Student: The target is a SpoIIAA family protein from Reinekea, possibly just one domain of it.

Target sequence: MSQAEGAMSDVTVVVLPPRFDFQHHVVFTASYENFIANPTSSTLQLNFAQVTYLDTSALGMLMLLAKKNSASNASAGLVIVGAFGSCREMLEIANMSSYFDIR

Starting nanobody sequence: EVQLVESGGGLVQPGGSLRLSCAASGFILDFFLIAWFRQAPGKEREGVSGIRPGAGSTYYADSVKGRFTISSDNAKNTVYLQMNSLRPEDTAVYYCARGVGRRDLWSSPEYYTYWGKGTLVTVSS

A model of the two together, with the target as the first chain:
Amino acid sequence: MSQAEGAMSDVTVVVLPPRFDFQHHVVFTASYENFIANPTSSTLQLNFAQVTYLDTSALGMLMLLAKKNSASNASAGLVIVGAFGSCREMLEIANMSSYFDIR
Amino acid sequence: EVQLVESGGGLVQPGGSLRLSCAASGFILDFFLIAWFRQAPGKEREGVSGIRPGAGSTYYADSVKGRFTISSDNAKNTVYLQMNSLRPEDTAVYYCARGVGRRDLWSSPEYYTYWGKGTLVTVSS
Repeated sequence: MSQAEGAMSDVTVVVLPPRFDFQHHVVFTASYENFIANPTSSTLQLNFAQVTYLDTSALGMLMLLAKKNSASNASAGLVIVGAFGSCREMLEIANMSSYFDIR
Repeated sequence: EVQLVESGGGLVQPGGSLRLSCAASGFILDFFLIAWFRQAPGKEREGVSGIRPGAGSTYYADSVKGRFTISSDNAKNTVYLQMNSLRPEDTAVYYCARGVGRRDLWSSPEYYTYWGKGTLVTVSS
């Protein structure tokens, strides 16, 4: 490989609450804002494993993260894990896979 | 569904040029890291060039710097690899891949989860 740094498991995780909606706007923004400004890992992983409810406001919050990240010089990888049931369907219907690697 | 389809490979003489295309579907280029890898017979797959279109960042293996140029066209959702001054050692199957890593990890194949089927480039007199 041409790279010398080699940080293979370099992931930052944000665990989302069971109900992810606009009430969490401030906390969610705070959870990723420093990472976007000064990435400490190659990926930011949003863990949806506890999420049983999300709405259109939550989708807007995710879109805002994606736009801020893509505009940054370092642009980290954005990953969603653990989404299930109607929340998974909502992410798919909203085409969040266009902006996030949904696993 | 995420798909990556390579085209533009072929037989070319040393010193010649080829342009490879990677047509992407199921995602928006700006939000991902896209790279070309190549694999010659009996060798490990190696990173050739990468691009993060949203950040405007490009990356190159030392062996291809100055000869290859990676670019993207968001309207066509396509990444290109312009290969100039080709040498016999550039002979390989070239793969397009989508990853989630940053620029400093662009050449590590383990950070790429979606791969095209590849296009063969043969450089021979």

Tutor: Every structure and outcome here comes from a prediction model, and none is measured in an assay.

Student: Numbering each chain sequentially, the first step is S107→H in the nanobody's CDR3. What happens?

Tutor: Predicted affinity is essentially unchanged. Neither side chain keeps hold of the target. Elsewhere, nanobody R52 stops resting against target S75 and nanobody V100 loses its backbone hydrogen bond to target G77, with no net effect. The starting design remains the parent sequence.

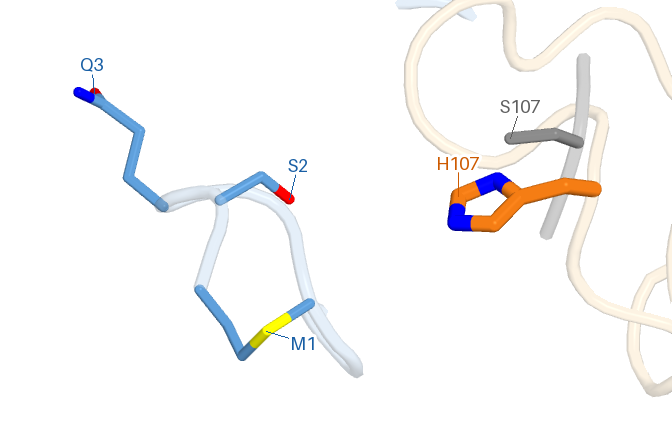
S107→H near target M1, S2 and Q3, with the old side chain gray, the new one orange and target residues blue. Only one of the repeated predictions is pictured each time, with dashes for its possible hydrogen bonds; the discussion ignores those that don't recur across predictions.

Student: What about F31→Y in CDR1?

Tutor: It is predicted to improve binding, and Y31 enters the parent sequence. Both rings lie against target A66, S70 and Y99. The added hydroxyl may suit this partly polar helical surface, but it shows no new hydrogen bond, so the contacts leave the gain unexplained.

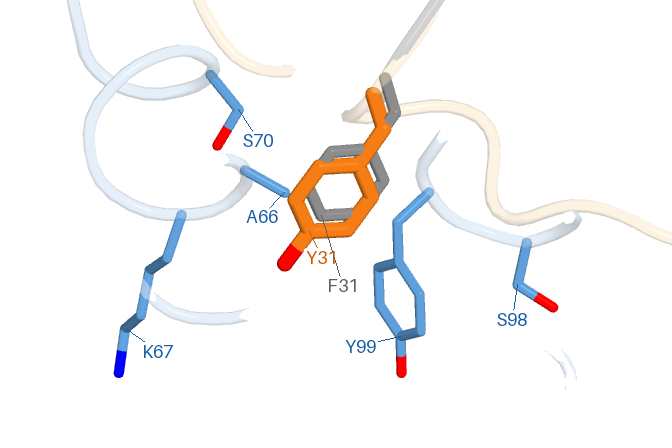
F31→Y beside target A66, K67, S70, S98 and Y99.

Student: And F27→Q, in the same loop?

Tutor: Predicted affinity is much lower. F27 only grazes target S97 and S98, yet with glutamine the model cannot place the nanobody reliably. An aromatic residue here often tucks into the nanobody itself, so a polar replacement may unsettle CDR1.

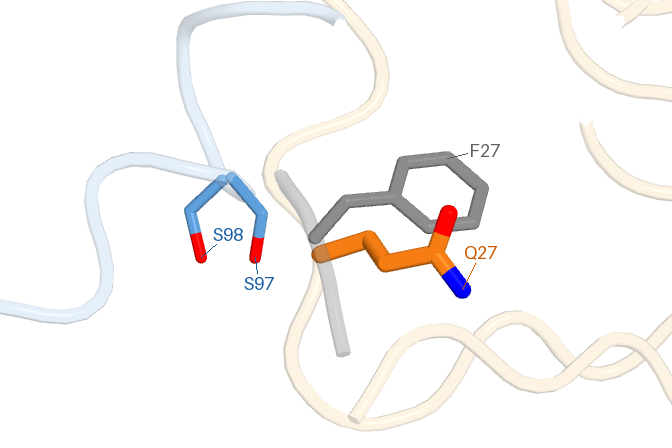
F27→Q near target S97 and S98.

Student: How does Y31→L fare?

Tutor: By the model, it is far less likely to bind. Tyrosine covers target A66, S70 and Y99, while leucine gives no dependable docking. Since phenylalanine makes the same contacts as tyrosine, I infer that this patch prefers a broad, flat ring to a branched hydrophobic group.

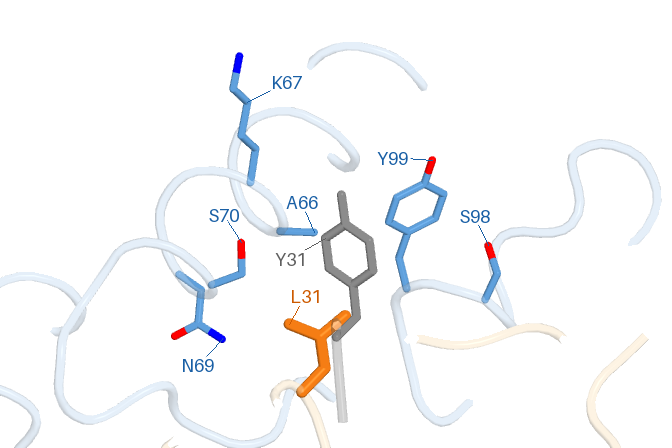
Y31→L with target A66, K67, N69, S70, S98 and Y99.

Student: What does G26→L do at the start of CDR1?

Tutor: It is predicted to be very damaging. G26 merely brushes target S97 and S98, and the variant's placement becomes uncertain. Glycine allows backbone angles that leucine disfavors, which the loop may need here.

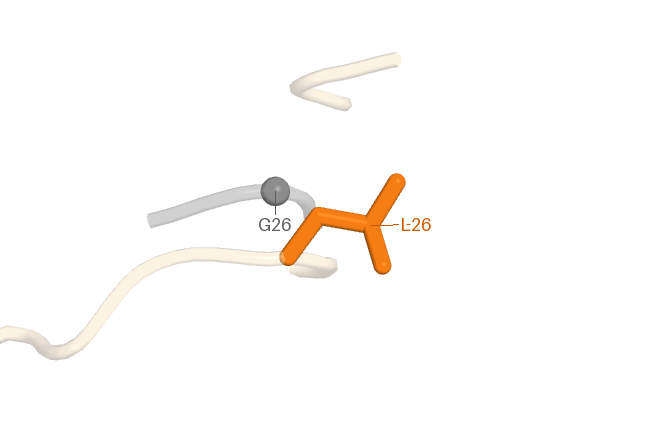
G26→L, with no target residue close enough to draw.

Student: Next is L105→N in CDR3.

Tutor: That is predicted to boost binding. Leucine makes only glancing contact with target D10 and S42, whereas asparagine hydrogen-bonds to S42. Nearby, nanobody R102 gains a hydrogen bond to the backbone of target P39 and settles against target A76. A small amide seems to suit these polar loops better. The parent sequence now carries Y31 and N105.

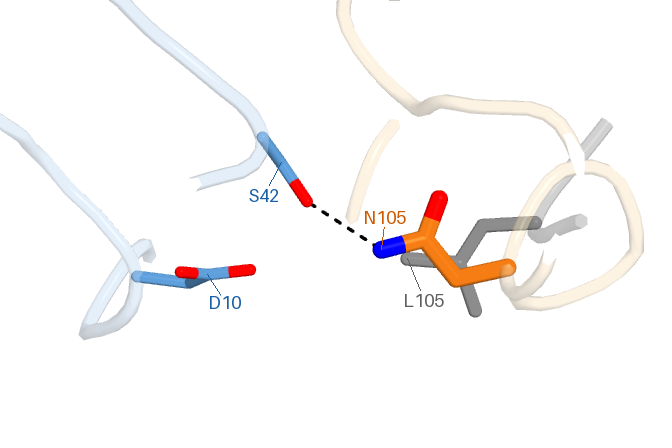
L105→N beside target D10 and S42.

Student: What follows from D30→N in CDR1?

Tutor: The mutation is predicted to be tolerated, without a gain. Both residues just skim target S70, so the charge appears to matter little. The parent sequence keeps D30.

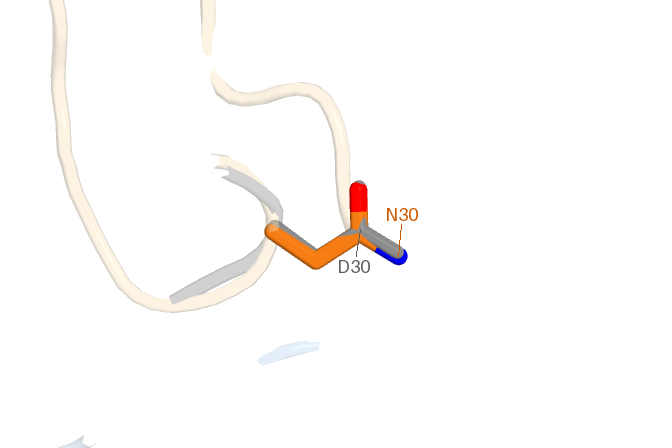
D30→N, with no target residue within drawing range.

Student: And E110→D in CDR3?

Tutor: Predicted affinity stays about level, and E110 remains. The mutation shortens the side chain while keeping its negative charge, and neither version consistently reaches the target.

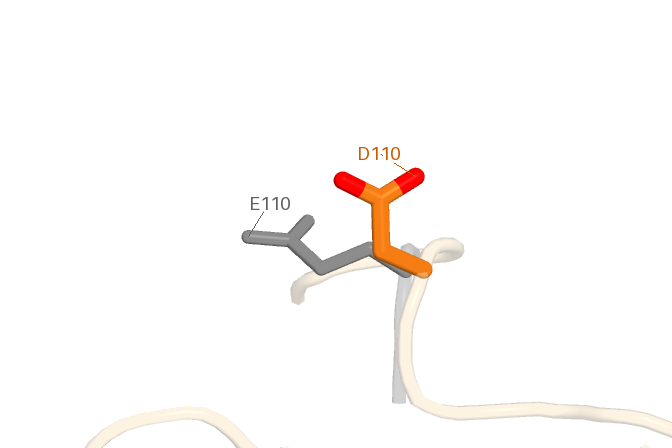
E110→D, with no target residue near enough to show.

Student: How about F32→L in CDR1?

Tutor: It is predicted to impair binding severely. F32 spreads across target S98, Y99, F100 and D101, where a helix runs into a loop. With leucine, no convincing arrangement of the complex emerges. The smaller side chain probably cannot cover that stretch as the ring does.

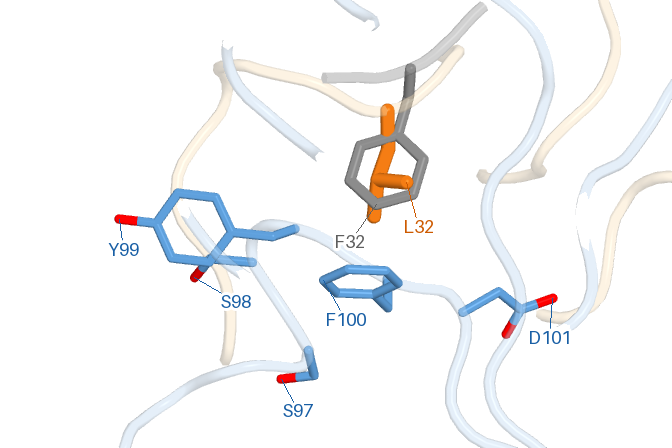
F32→L against target residues S97 through D101.

Student: What does F32→R give?

Tutor: Much lower predicted affinity, again with no trustworthy placement. Arginine could in principle pair with target D101, but a flexible, charged side chain seems a poor substitute for a ring lying against target Y99 and F100.

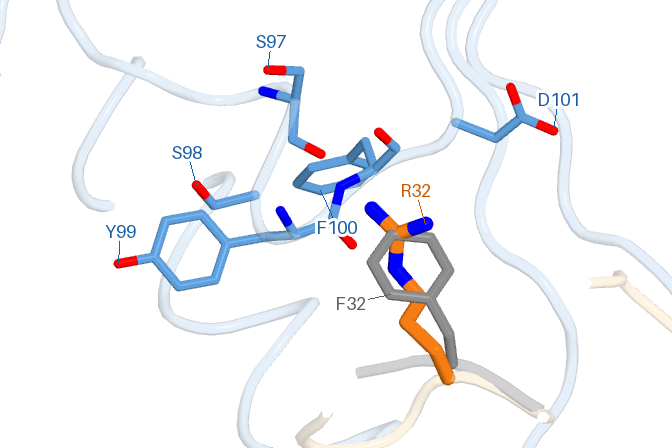
F32→R, with the variant laid onto the earlier design's pose, beside target S97 through D101.

Student: Now V100→F in the nanobody's CDR3?

Tutor: Binding is predicted to diminish sharply. Valine nestles against target T43 and G77, and its backbone hydrogen-bonds to G77. Phenylalanine still touches G77 but loses that bond and the T43 contact. Nanobody R102 also leaves target A76, and a hydrogen bond gained from nanobody R52 to the backbone of target S75 does not compensate. The ring is probably too bulky to let the two backbones meet.

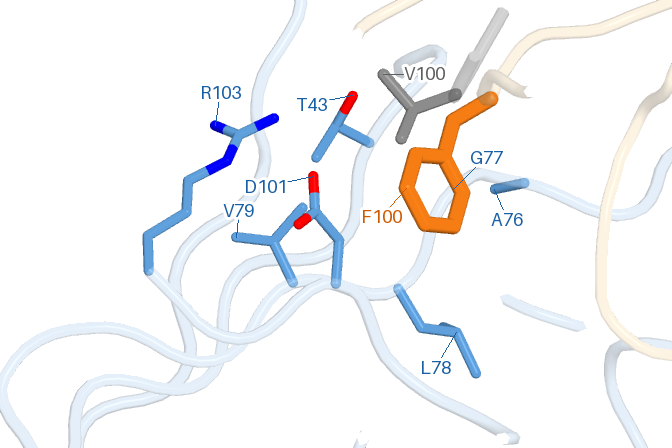
V100→F among target T43, A76, G77, V79 and D101.

Student: What is the effect of R98→H, at the base of CDR3?

Tutor: The model makes this variant much less likely to bind. Nanobody R98 forms a salt bridge with target D101, and with histidine the docking is unresolved. Histidine is shorter and mostly uncharged at neutral pH, so it probably lacks both the reach and the charge for that pairing.

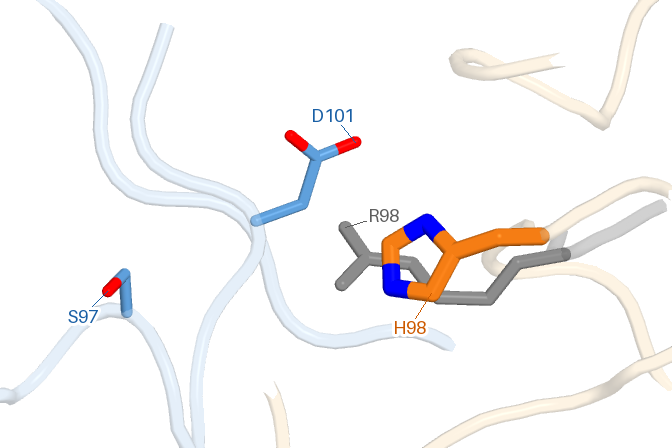
R98→H near target S97 and D101.

Student: And I28→E in CDR1?

Tutor: That is predicted to be highly damaging. I28 sits against target S98 and Y99 and shares a backbone hydrogen bond with S98. The glutamate variant finds no reliable position. Its backbone could still make that bond, so the likelier problem is a charge where a hydrophobic side chain meets the target's tyrosine.

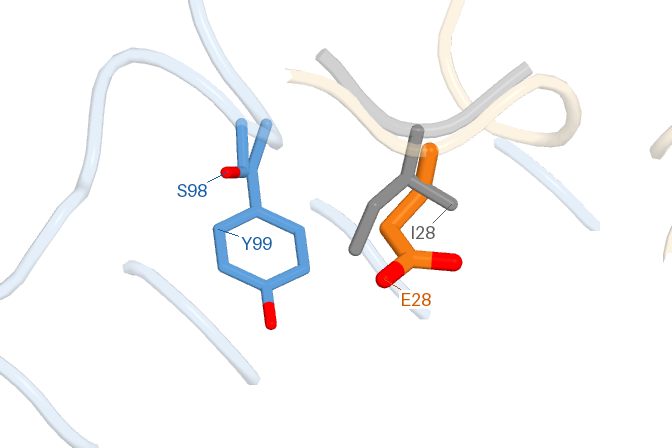
I28→E beside target S98 and Y99.

Student: What happens with F32→G?

Tutor: Predicted affinity drops steeply, and the model cannot settle on a complex. Glycine removes the whole side chain that covers target S98 through D101 and may also loosen the loop. Together with leucine and arginine, it suggests that the aromatic shape matters here.

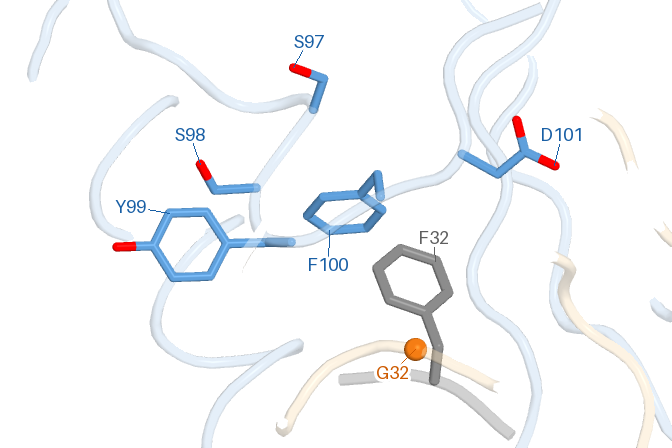
F32→G facing target S97 through D101.

Student: How does L29→I in CDR1 turn out?

Tutor: It is predicted to be advantageous, and I29 joins Y31 and N105 in the parent sequence. Neither residue has a lasting contact with the target, so the contacts don't explain the gain. Isoleucine branches closer to the backbone and might help position the loop, but that is conjecture.

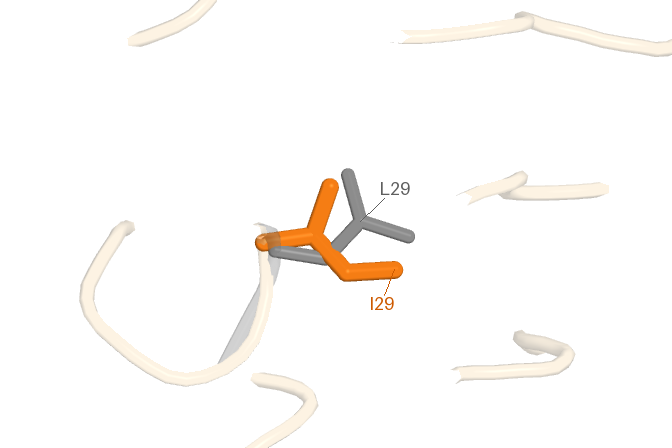
L29→I, with no target residue close enough to appear.

Student: With I29 next door, what does D30→N do?

Tutor: Once more, predicted affinity hardly moves. Either residue only brushes target S70, so the new neighbor makes no evident difference, and D30 stays.

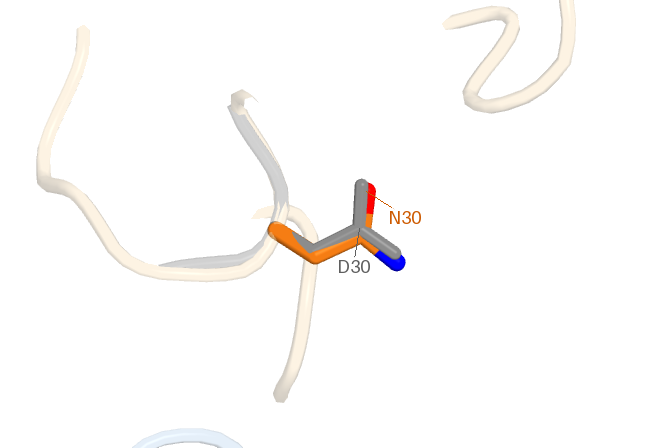
D30→N in the design carrying I29, with no target residue near enough to draw.

Student: What about Y111→I in CDR3?

Tutor: It is predicted to impair binding greatly. In the current parent sequence, Y111 hydrogen-bonds to target D10 and leans on D10 and S42. Isoleucine, shorter and without a polar group, keeps none of this. Nanobody R52 also loses its contact with target A76.

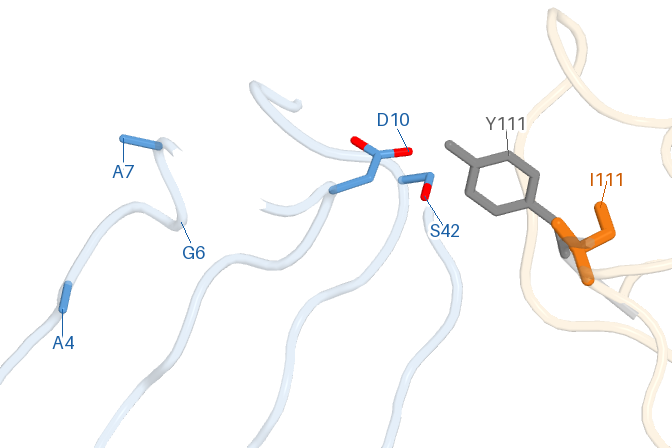
Y111→I near target A4, G6, A7, D10 and S42.

Student: And Y111→S?

Tutor: Predicted affinity is far lower here too. Serine has a hydroxyl, yet it loses the contacts with target D10 and S42. The two replacements suggest that tyrosine supplies both a ring for packing and the length to deliver its hydroxyl.

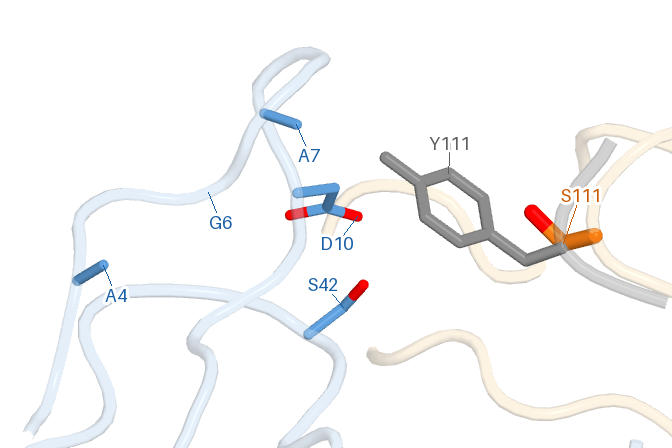
Y111→S with target A4, G6, A7, D10 and S42.

Student: What does the neighboring Y112→L do?

Tutor: It is predicted to diminish binding, though less drastically. Neither residue at 112 engages the target consistently, but nanobody Y111 loses its contact with target S42. Y112 may therefore help hold its neighbor in place, and the parent sequence retains it.

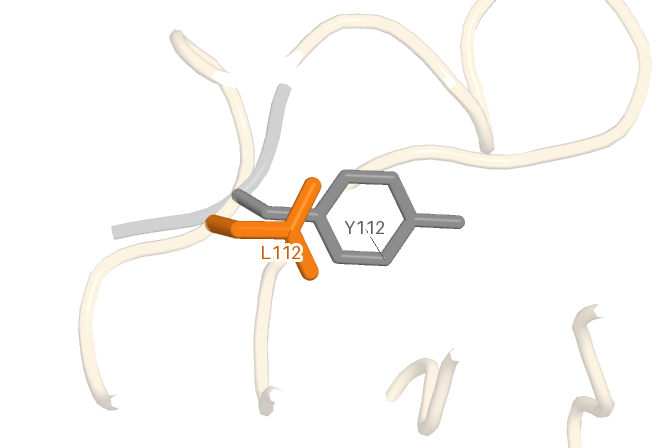
Y112→L, with no target residue within range of the drawing.

Student: Which design comes out best overall?

Tutor: The one combining L29→I, F31→Y and L105→N. Its predicted affinity is much higher than the starting design's, although the model is only moderately confident in the interface.

Final nanobody sequence: EVQLVESGGGLVQPGGSLRLSCAASGFIIDYFLIAWFRQAPGKEREGVSGIRPGAGSTYYADSVKGRFTISSDNAKNTVYLQMNSLRPEDTAVYYCARGVGRRDNWSSPEYYTYWGKGTLVTVSS

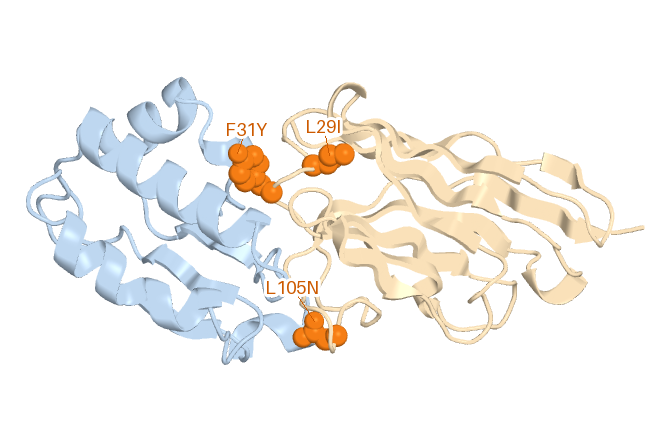
The whole final complex, with the target pale blue, the nanobody pale orange and the side chains that differ from the start as orange spheres.

Student: So what does this target want from a binder?

Tutor: The predictions favor a hydrophobic, aromatic CDR1 around target Y99. That means isoleucine at nanobody position 28 against target S98 and Y99, phenylalanine at 32 across target S98 through D101, and a ring at 31, preferably tyrosine, against target A66, K67, S70 and Y99.

In CDR3 they favor arginine at 98 for the salt bridge to target D101, and a compact valine at 100 that lets the backbone bond to target G77. The target's polar loops suit hydrogen-bonding side chains, with nanobody N105 reaching S42 and nanobody Y111 reaching D10. Nanobody R102 lies along target P39, S41, S42 and A76, while in CDR2, R52 hydrogen-bonds to target S75 and A55 shares a backbone bond with target S70. No step mutates those three, so their preferences are untested.

The predictions also favor G26, F27, I29 and Y112 in the nanobody, which touch the target little or not at all and may shape its loops. The substitutions tried at 30, 107 and 110 make little difference. What the model disfavors is losing the rings at 27, 31, 32, 111 or 112, adding bulk at 26 or 100, placing a negative charge at 28, or giving up the long, positive side chain at 98.